Varying a nanobody against a DUF4325 protein

The target was a DUF4325 domain-containing protein from Alphaproteobacteria: MTDINLFELTGDGAVRNLTGHERGVEARVRYDLEKLDEVQEPVRVIVPESVYTLTPSFFQGMFAESVRKLGETFLTHYRFDASALIMRQVQRGISSANMQRGSLLQH

The starting binder was this nanobody: QLQLVESGGGLVQAGGSLRLSCTASGSVGAMGWFRQGPGKEREFVAVIGSSGSSTYYVDSVKGRFTISRDNAKNTLYLQMNSLKSEDTAVYYCAANGSPGKWFYYWGKGTRVTVSS

A model of the two together, with the target as the first chain:
């Protein structure tokens, strides 16, 4: 099982909110999630206790493509080790990723 | 021990182009370019996934810089076009060892100076 530890995004714990679509996309590429989406074994995502929030924009940057690709199996494949508060943010991000696809195609 | 060696830095006039290379001594996962300008903190420039198909750029370089890699040569590239004085920096190559890991390996950097 591969572990992604988001502590690396916190600058040694100085950052308590994971924010920004751009930071999400950077994290996706740096952790190589495109490759991890395709592996068979589950991926554990560790969100350290120092992180209070995982904003919708950050979640979209990092995981939206994975949510759309994996569908119902997203949380079976990406297993979050996180607080209940963060898990609510993750659930909102999953719902938003599915909705925003229609909005982005409006042109 | 895995080593990353940058090359291709130099002096170039604004509006010009420069191509940076970074050769890894062995196989690596995702790779990226970071830079540190005079008196500034090191900042993200661009990253590329292990297959070479996923990329991301900081907004200030979008449309001007292109990151690419040749996995047969363990080499990362940064094509820098339409260079501006604010691109003046030491450019660092970075890499992880495998998917899911953070950038642990860093080169010593190559200097790029953009004159007006």
């Amino acid at each position: 099982m591969t572990d992604i530890n988001l502590f690396e995004l916190t600058g040694d714990g100085a950052v308590r909110n994971l924010t920004g679509h751009e930071r999400g996309v950077e994290a996706r590429v740096r952790y190589d999630l495109e490759k991890l989406d395709e592996v068979q074994e589950p991926v554990r995502v560790i969100v350290p206790e120092s992180v209070y929030t995982l904003t919708p924009s950050f979640f979209q940057g990092m995981f939206a493509e994975s949510v759309r690709k994996l569908g119902e199996t997203f949380l079976t494949h990406y297993r979050f080790d996180a607080s209940a508060l963060i898990m609510r943010q993750v659930q909102r991000g999953i719902s938003s990723a599915n909705m925003q696809r229609g909005s982005l195609l409006q042109h | 021990q895995l080593q990353l060696v940058e090359s291709g830095g130099g002096l170039v006039q604004a509006g010009g182009s420069l191509r940076l290379s970074c050769t890894a001594s062995g196989s690596v996962g995702a790779m990226g370019w970071f830079r540190q300008g005079p008196g500034k903190e090191r900042e993200f420039v661009a990253v590329i996934g292990s297959s070479g198909s996923s990329t991301y750029y900081v907004d200030s370089v979008k449309g001007r810089f292109t990151i690419s890699r040749d996995n047969a040569k363990n080499t990362l590239y940064l094509q820098m076009n339409s260079l501006k004085s604010e691109d003046t920096a030491v450019y660092y190559c970075a890499a992880n060892g495998s998917p899911g890991k953070w950038f642990y390996y860093w080169g010593k950097g190559t200097r790029v100076t953009v004159s007006s």

The site was mostly helical and rich in acidic residues, including E8, E22, E26, E34, E38 and, in a loop, D32. Among them lay the target's nonpolar L9, V25, V29 and L36, along with R30, Y31 and K35. Residues are numbered sequentially along each chain, not by an antibody scheme.

All structures and binding outcomes here were predicted by computer, not measured. Each trial mutated the template, meaning the best design so far, and was judged against it.

Trial 1 made the mutation S50->R, and predicted affinity was far lower. The binder's S50 had hydrogen bonded to target D32 through both its backbone and its side chain. Arginine might seem a natural partner for aspartate, but a short hydroxyl probably suited this close approach better. The variant could not be placed reliably on the target, so its contacts were unknown.

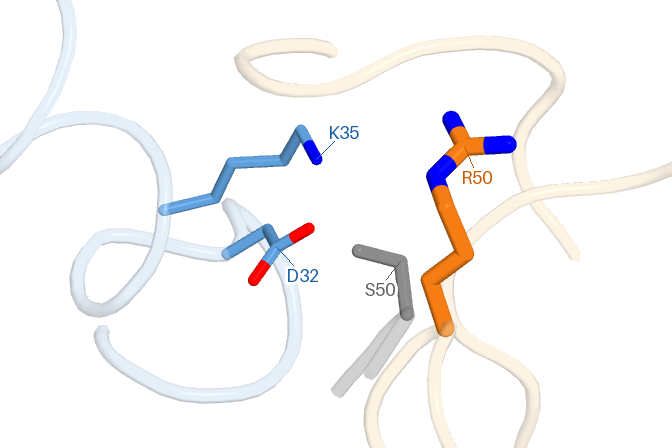
S50->R beside target D32 and K35, with the old side chain in gray, the new one in orange and target residues in blue. Here and below, any dashes link polar atoms that lie close in one sampled model; the text goes by what most predictions agree on, which may be fewer bonds.

Trial 2 combined V47->E with F103->I, and the variant was predicted to bind much more weakly. Binder V47 had rested against target V29 and R30, and binder F103 against that same arginine. No dependable pose emerged. Putting a charge against a valine may have been costly, but the two mutations could not be separated.

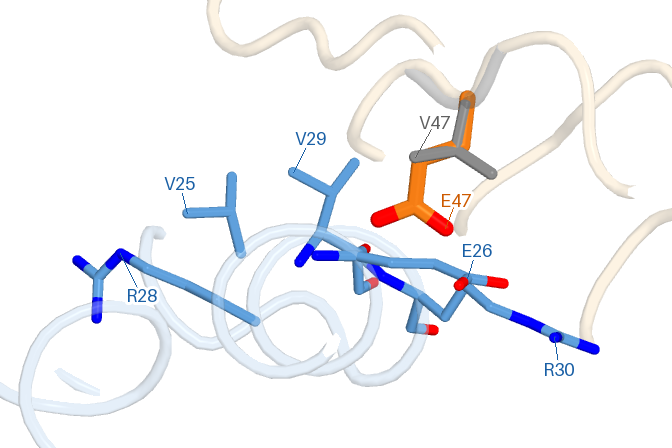
V47->E near target V29 and R30, with the variant laid onto the template's pose.

In trial 3, A30->K and S50->E together sent predicted affinity far lower. The binder's small A30 had sat against target R30, so lysine would bring like charges together, as would glutamate at binder position 50 beside target D32. Either repulsion was plausible, though the modelled complex was too uncertain to show it.

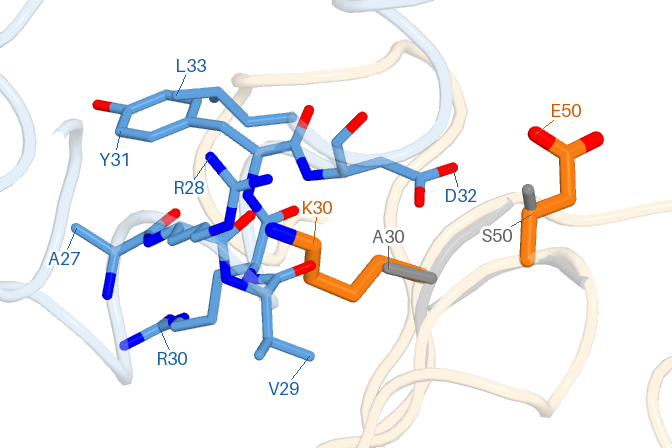
A30->K and S50->E near target R30 and D32, with the variant laid onto the template's pose.

Trial 4 introduced F103->S, which was predicted to bind much more tightly. The phenylalanine had leaned on target R30, whereas serine only grazed it. Contacts around that arginine were rearranged: binder F34 and V47 let go, binder Y104 settled against it, and binder W102 gained a backbone hydrogen bond to it. Binder S54 also picked up contact with target V29. The ring may have been obstructing a better fit for its neighbours. This variant became the template.

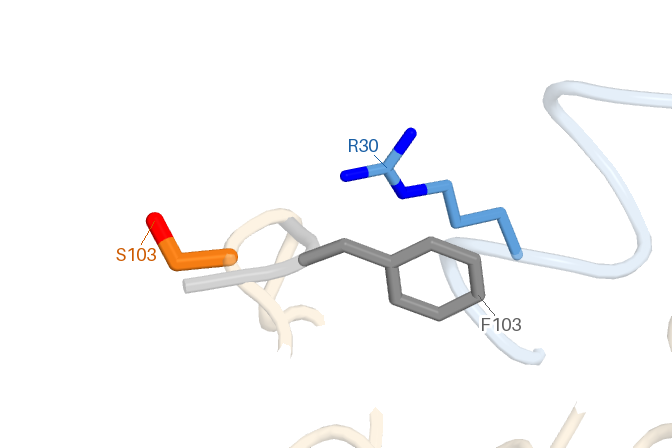
F103->S beside target R30.

Trial 5 paired S53->R with S103->D, and predicted affinity came out far lower. Binder S53 had scarcely reached target E34, and the arginine formed a salt bridge with it. The new aspartate, however, sat near the negative charge of target E8. Binder S54 also lost its hydrogen bond to target E34, and binder P99 its contact with target D32. Repulsion was a likely cause, though this trial alone could not assign the loss.

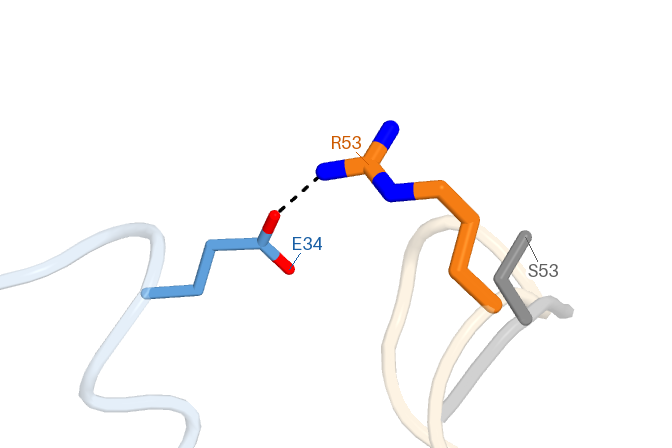
S53->R beside target E34, with the old binder laid onto the new pose.

With S54->Y and Y104->N in trial 6, the nanobody was predicted to bind far more weakly. Binder S54 had touched target V29 and hydrogen bonded to target E34, while binder Y104 had lain against target R30. One mutation added bulk at a close polar contact and the other removed a broad packing surface. With no trustworthy pose, either or both could have been responsible.

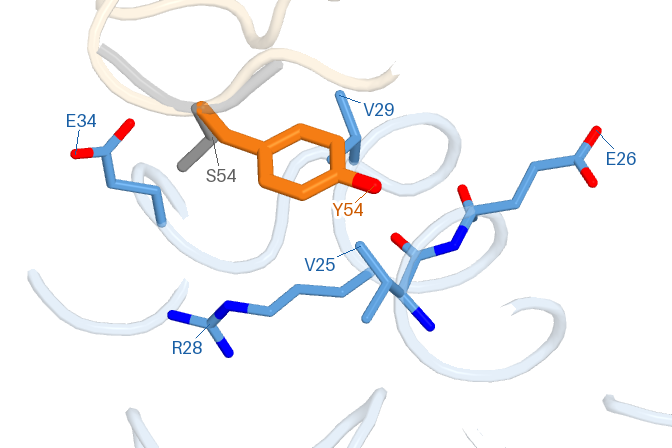
S54->Y near target V29 and E34, with the variant laid onto the template's pose.

Trial 7 tested W102->E alone and gave a much lower predicted affinity. The tryptophan had spread across target E8, L9, R30 and Y31, with a backbone hydrogen bond to the arginine. Glutamate offers no comparable flat surface and would put another acid near target E8, which probably explains why no convincing complex was found.

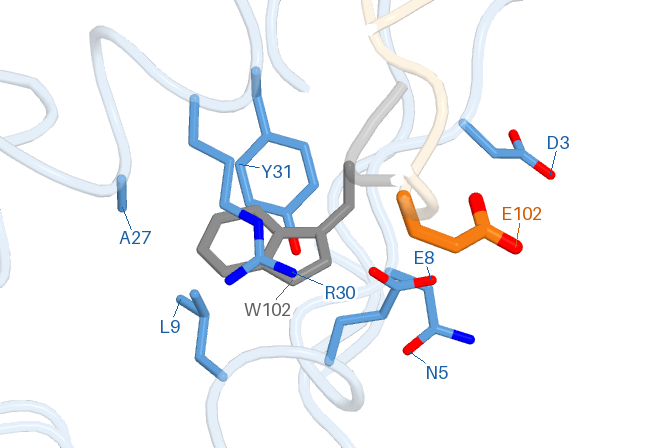
W102->E among target E8, L9, R30 and Y31.

Trial 8 brought G100->N together with W102->L, and predicted affinity was again far lower. Binder G100 had made a backbone-to-backbone hydrogen bond with target Y31, a close approach that an added side chain could disturb. Leucine kept binder position 102 nonpolar but offered less surface than tryptophan. The binder's placement was uncertain, and neither mutation could be singled out.

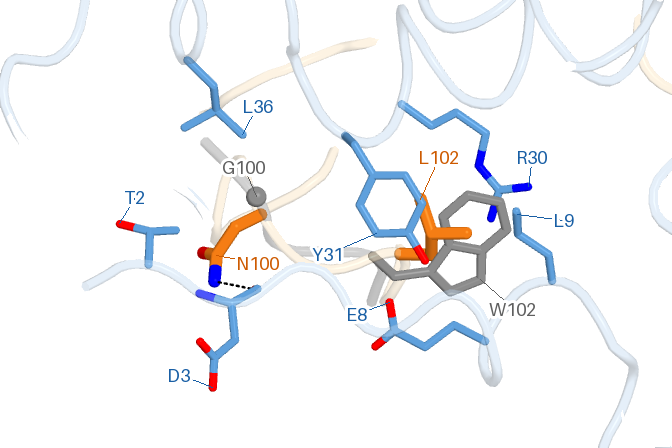
G100->N and W102->L near target E8, L9, R30 and Y31.

In trial 9, S54->L was predicted to bind more weakly. Leucine nestled against target V25, R28 and V29 but gave up serine's hydrogen bond to target E34. Nearby, the backbone bond of binder S50 switched from target D32 to E34, and binder S51 gained one to the same glutamate. Binder A30 lost contact with target R30, and binder Y56 lost a hydrogen bond to target E22. The extra nonpolar contact apparently did not repay these disturbances.

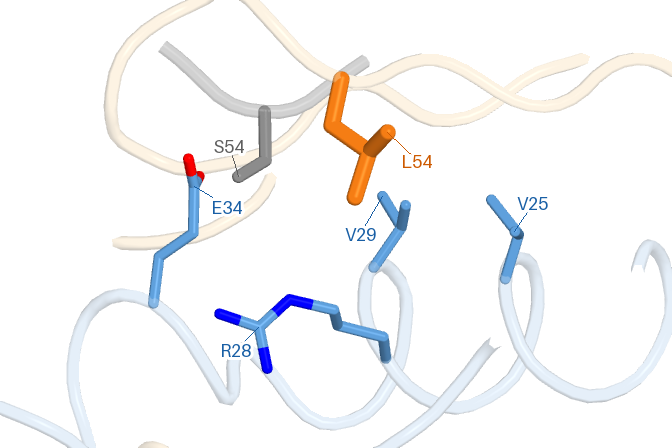
S54->L with target V25, R28, V29 and E34.

Trial 10 made S53->R on its own, and predicted affinity was higher. Where serine had hardly met target E34, arginine lay along it and formed salt bridges with both E34 and E38 of the target. Those acids sat about a helical turn apart, within reach of one long, positive side chain. The mutation joined F103->S in the template. Since the trial 5 variant differed from this one only by S103->D, its loss could now be traced to the aspartate.

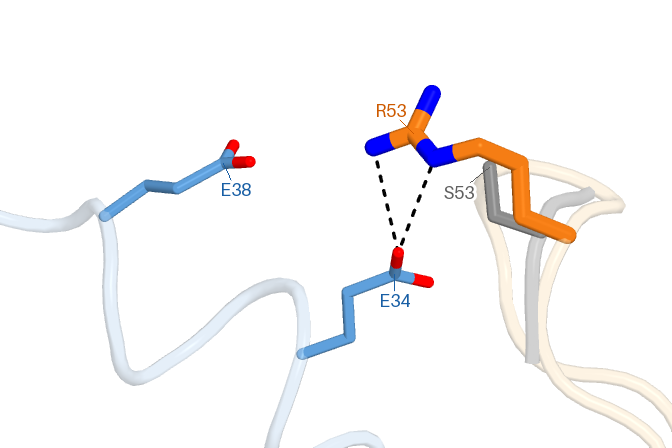
S53->R beside target E34 and E38.

The mutations of trial 11, A30->W and T55->I, left predicted affinity far lower. Binder A30 had been tucked against target R30, while binder T55 had only brushed target V25 and V29. Crowding by tryptophan was a reasonable guess, but there was no reliable structure to check and the isoleucine was never tested alone.

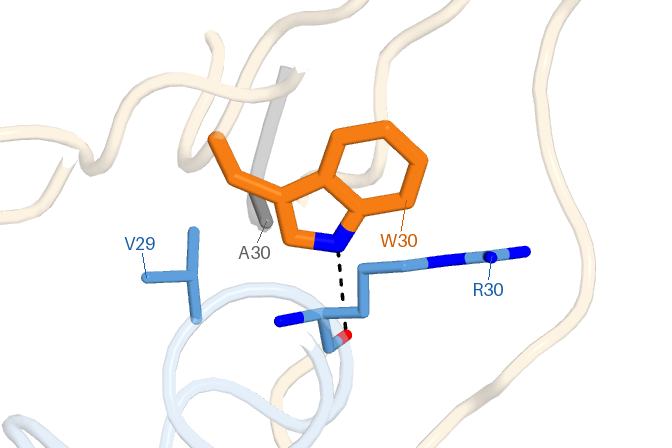
A30->W beside target V29 and R30.

Trial 12 tried R53->K, and the result was predicted to bind more weakly. Lysine still lay against target E34, but the salt bridges to target E34 and E38 disappeared, while binder S54 gained a backbone hydrogen bond to the former. Positive charge alone seemed insufficient. Arginine's longer reach and broad, forked tip were probably what allowed it to engage both acids.

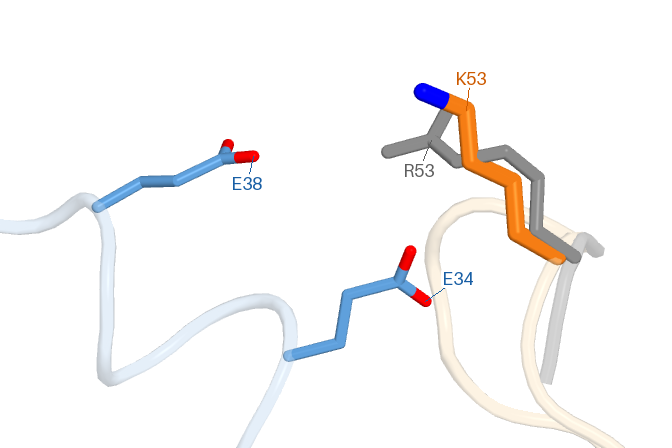
R53->K beside target E34 and E38.

Trial 13 joined G29->F to S50->R, with a much lower predicted affinity. The phenylalanine reached target K35, where glycine had only skimmed target D32. Binder R50 kept the backbone hydrogen bond to target D32 but lacked serine's side-chain bond, and binder P99 lost contact with that aspartate. Together with trial 1, this suggested that the serine hydroxyl mattered, although the phenylalanine's own effect was unknown.

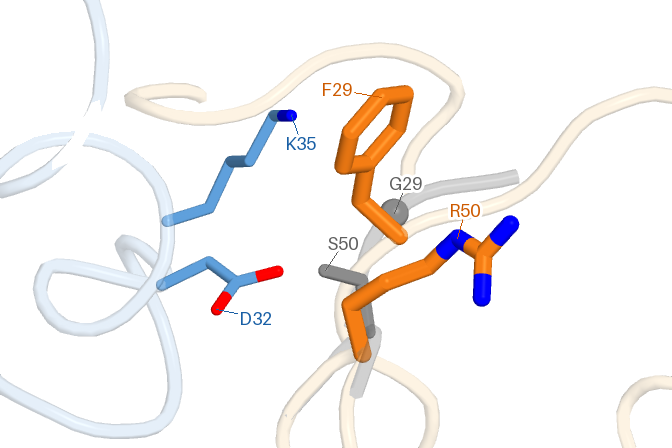
G29->F and S50->R near target D32 and K35.

In trial 14, V28->T with N96->T was predicted to bind more tightly. Binder position 28 had no consistent contact with the target before or after. Binder N96 had hydrogen bonded to the backbone of target R30, whereas threonine made only glancing contact with that residue. The contacts did not explain the gain, and neither mutation could take the credit alone. Both were carried into the template.

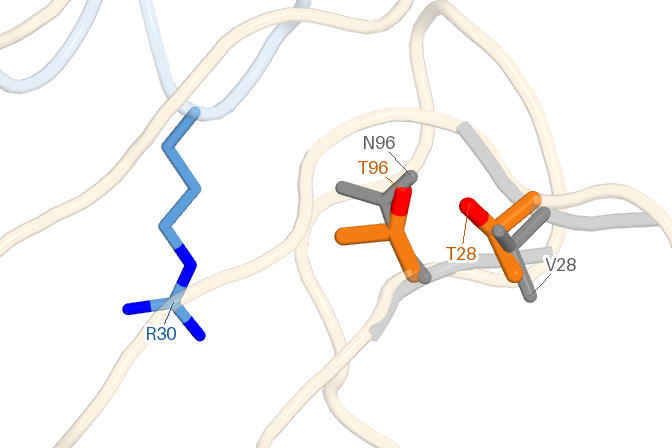
V28->T and N96->T, shown with target R30.

Trial 15 made W102->F, and predicted affinity was about the same. Phenylalanine preserved the packing against target E8, L9, R30 and Y31 and the backbone bond to the arginine. It lost tryptophan's contact with target A27 and its hydrogen bond to the backbone of target E8. An aromatic face therefore seemed to supply most of what this position needed. The template kept tryptophan.

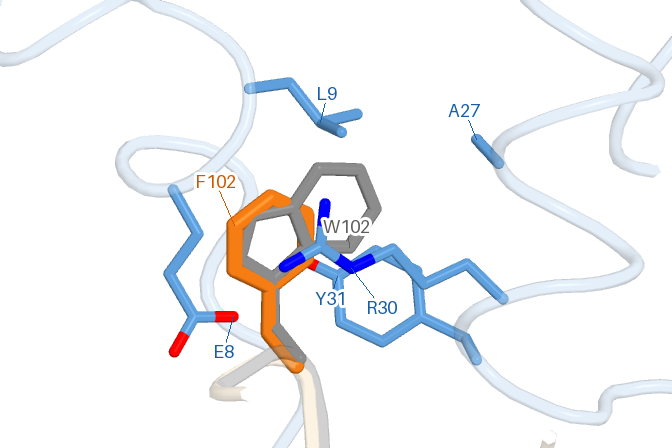
W102->F among target E8, L9, A27, R30 and Y31.

Y56->F, in trial 16, left predicted affinity essentially unchanged. Removing the hydroxyl removed a hydrogen bond to target E22, but the ring still covered target E22, V25 and E26. The bond may have been worth little because water can satisfy such groups nearly as well. Tyrosine stayed in the template.

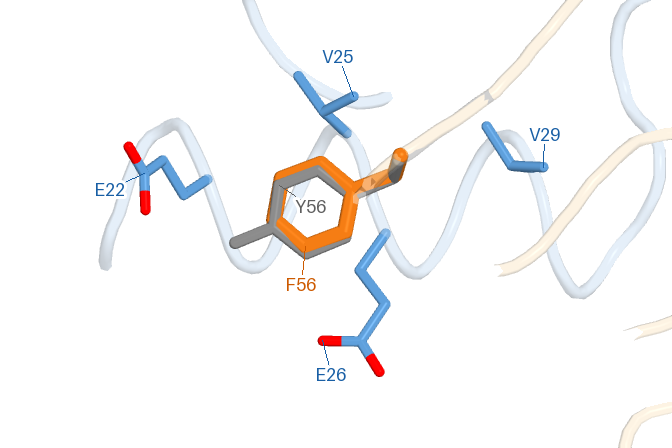
Y56->F with target E22, V25, E26 and V29.

Trial 17 introduced S103->R, which was predicted to bind about as tightly as the template and was not kept. Like serine, arginine made only marginal contact with target R30. Size alone thus could not explain the preferences at binder position 103. A flexible chain may be able to move aside where a rigid ring cannot, and arginine lacks the negative charge that aspartate brought near target E8.

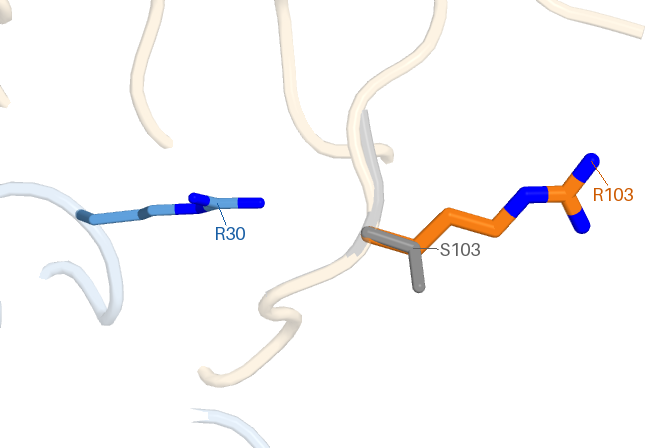
S103->R beside target R30.

The best design was the template from trial 14, which carried V28->T, S53->R, N96->T and F103->S and was predicted to bind much more tightly than the start, with a confidently modelled interface.

Its sequence was: QLQLVESGGGLVQAGGSLRLSCTASGSTGAMGWFRQGPGKEREFVAVIGSSGRSTYYVDSVKGRFTISRDNAKNTLYLQMNSLKSEDTAVYYCAATGSPGKWSYYWGKGTRVTVSS

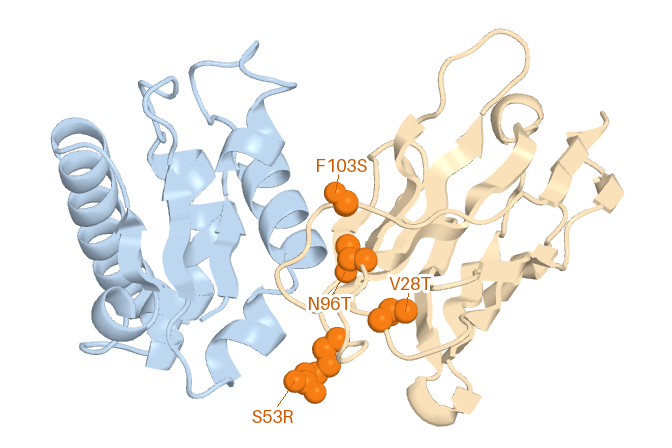
The whole final complex, with the target in pale blue, the binder in pale orange and side chains that differ from the start as orange spheres.

For this target, the predictions favored aromatic packing combined with well-placed polar contacts. Binder position 102 did well with tryptophan or phenylalanine against target E8, L9, R30 and Y31, and binder position 56 with tyrosine or phenylalanine against target E22, V25 and E26. In the binder's polar loop, the preferred residues were serine at 50 for target D32, serine at 54 for target E34, and arginine rather than lysine or serine at 53 to bridge target E34 and E38. Binder position 103 suited serine or arginine, and threonines at binder positions 28 and 96 were favored as a pair.

On the binder, the predictions argued against phenylalanine or aspartate at 103, glutamate at 102, arginine at 50 and leucine at 54. They also favored leaving binder A30, V47, G100 and Y104 in place along target V29, R30 and Y31, though less firmly, since each was only changed alongside another mutation.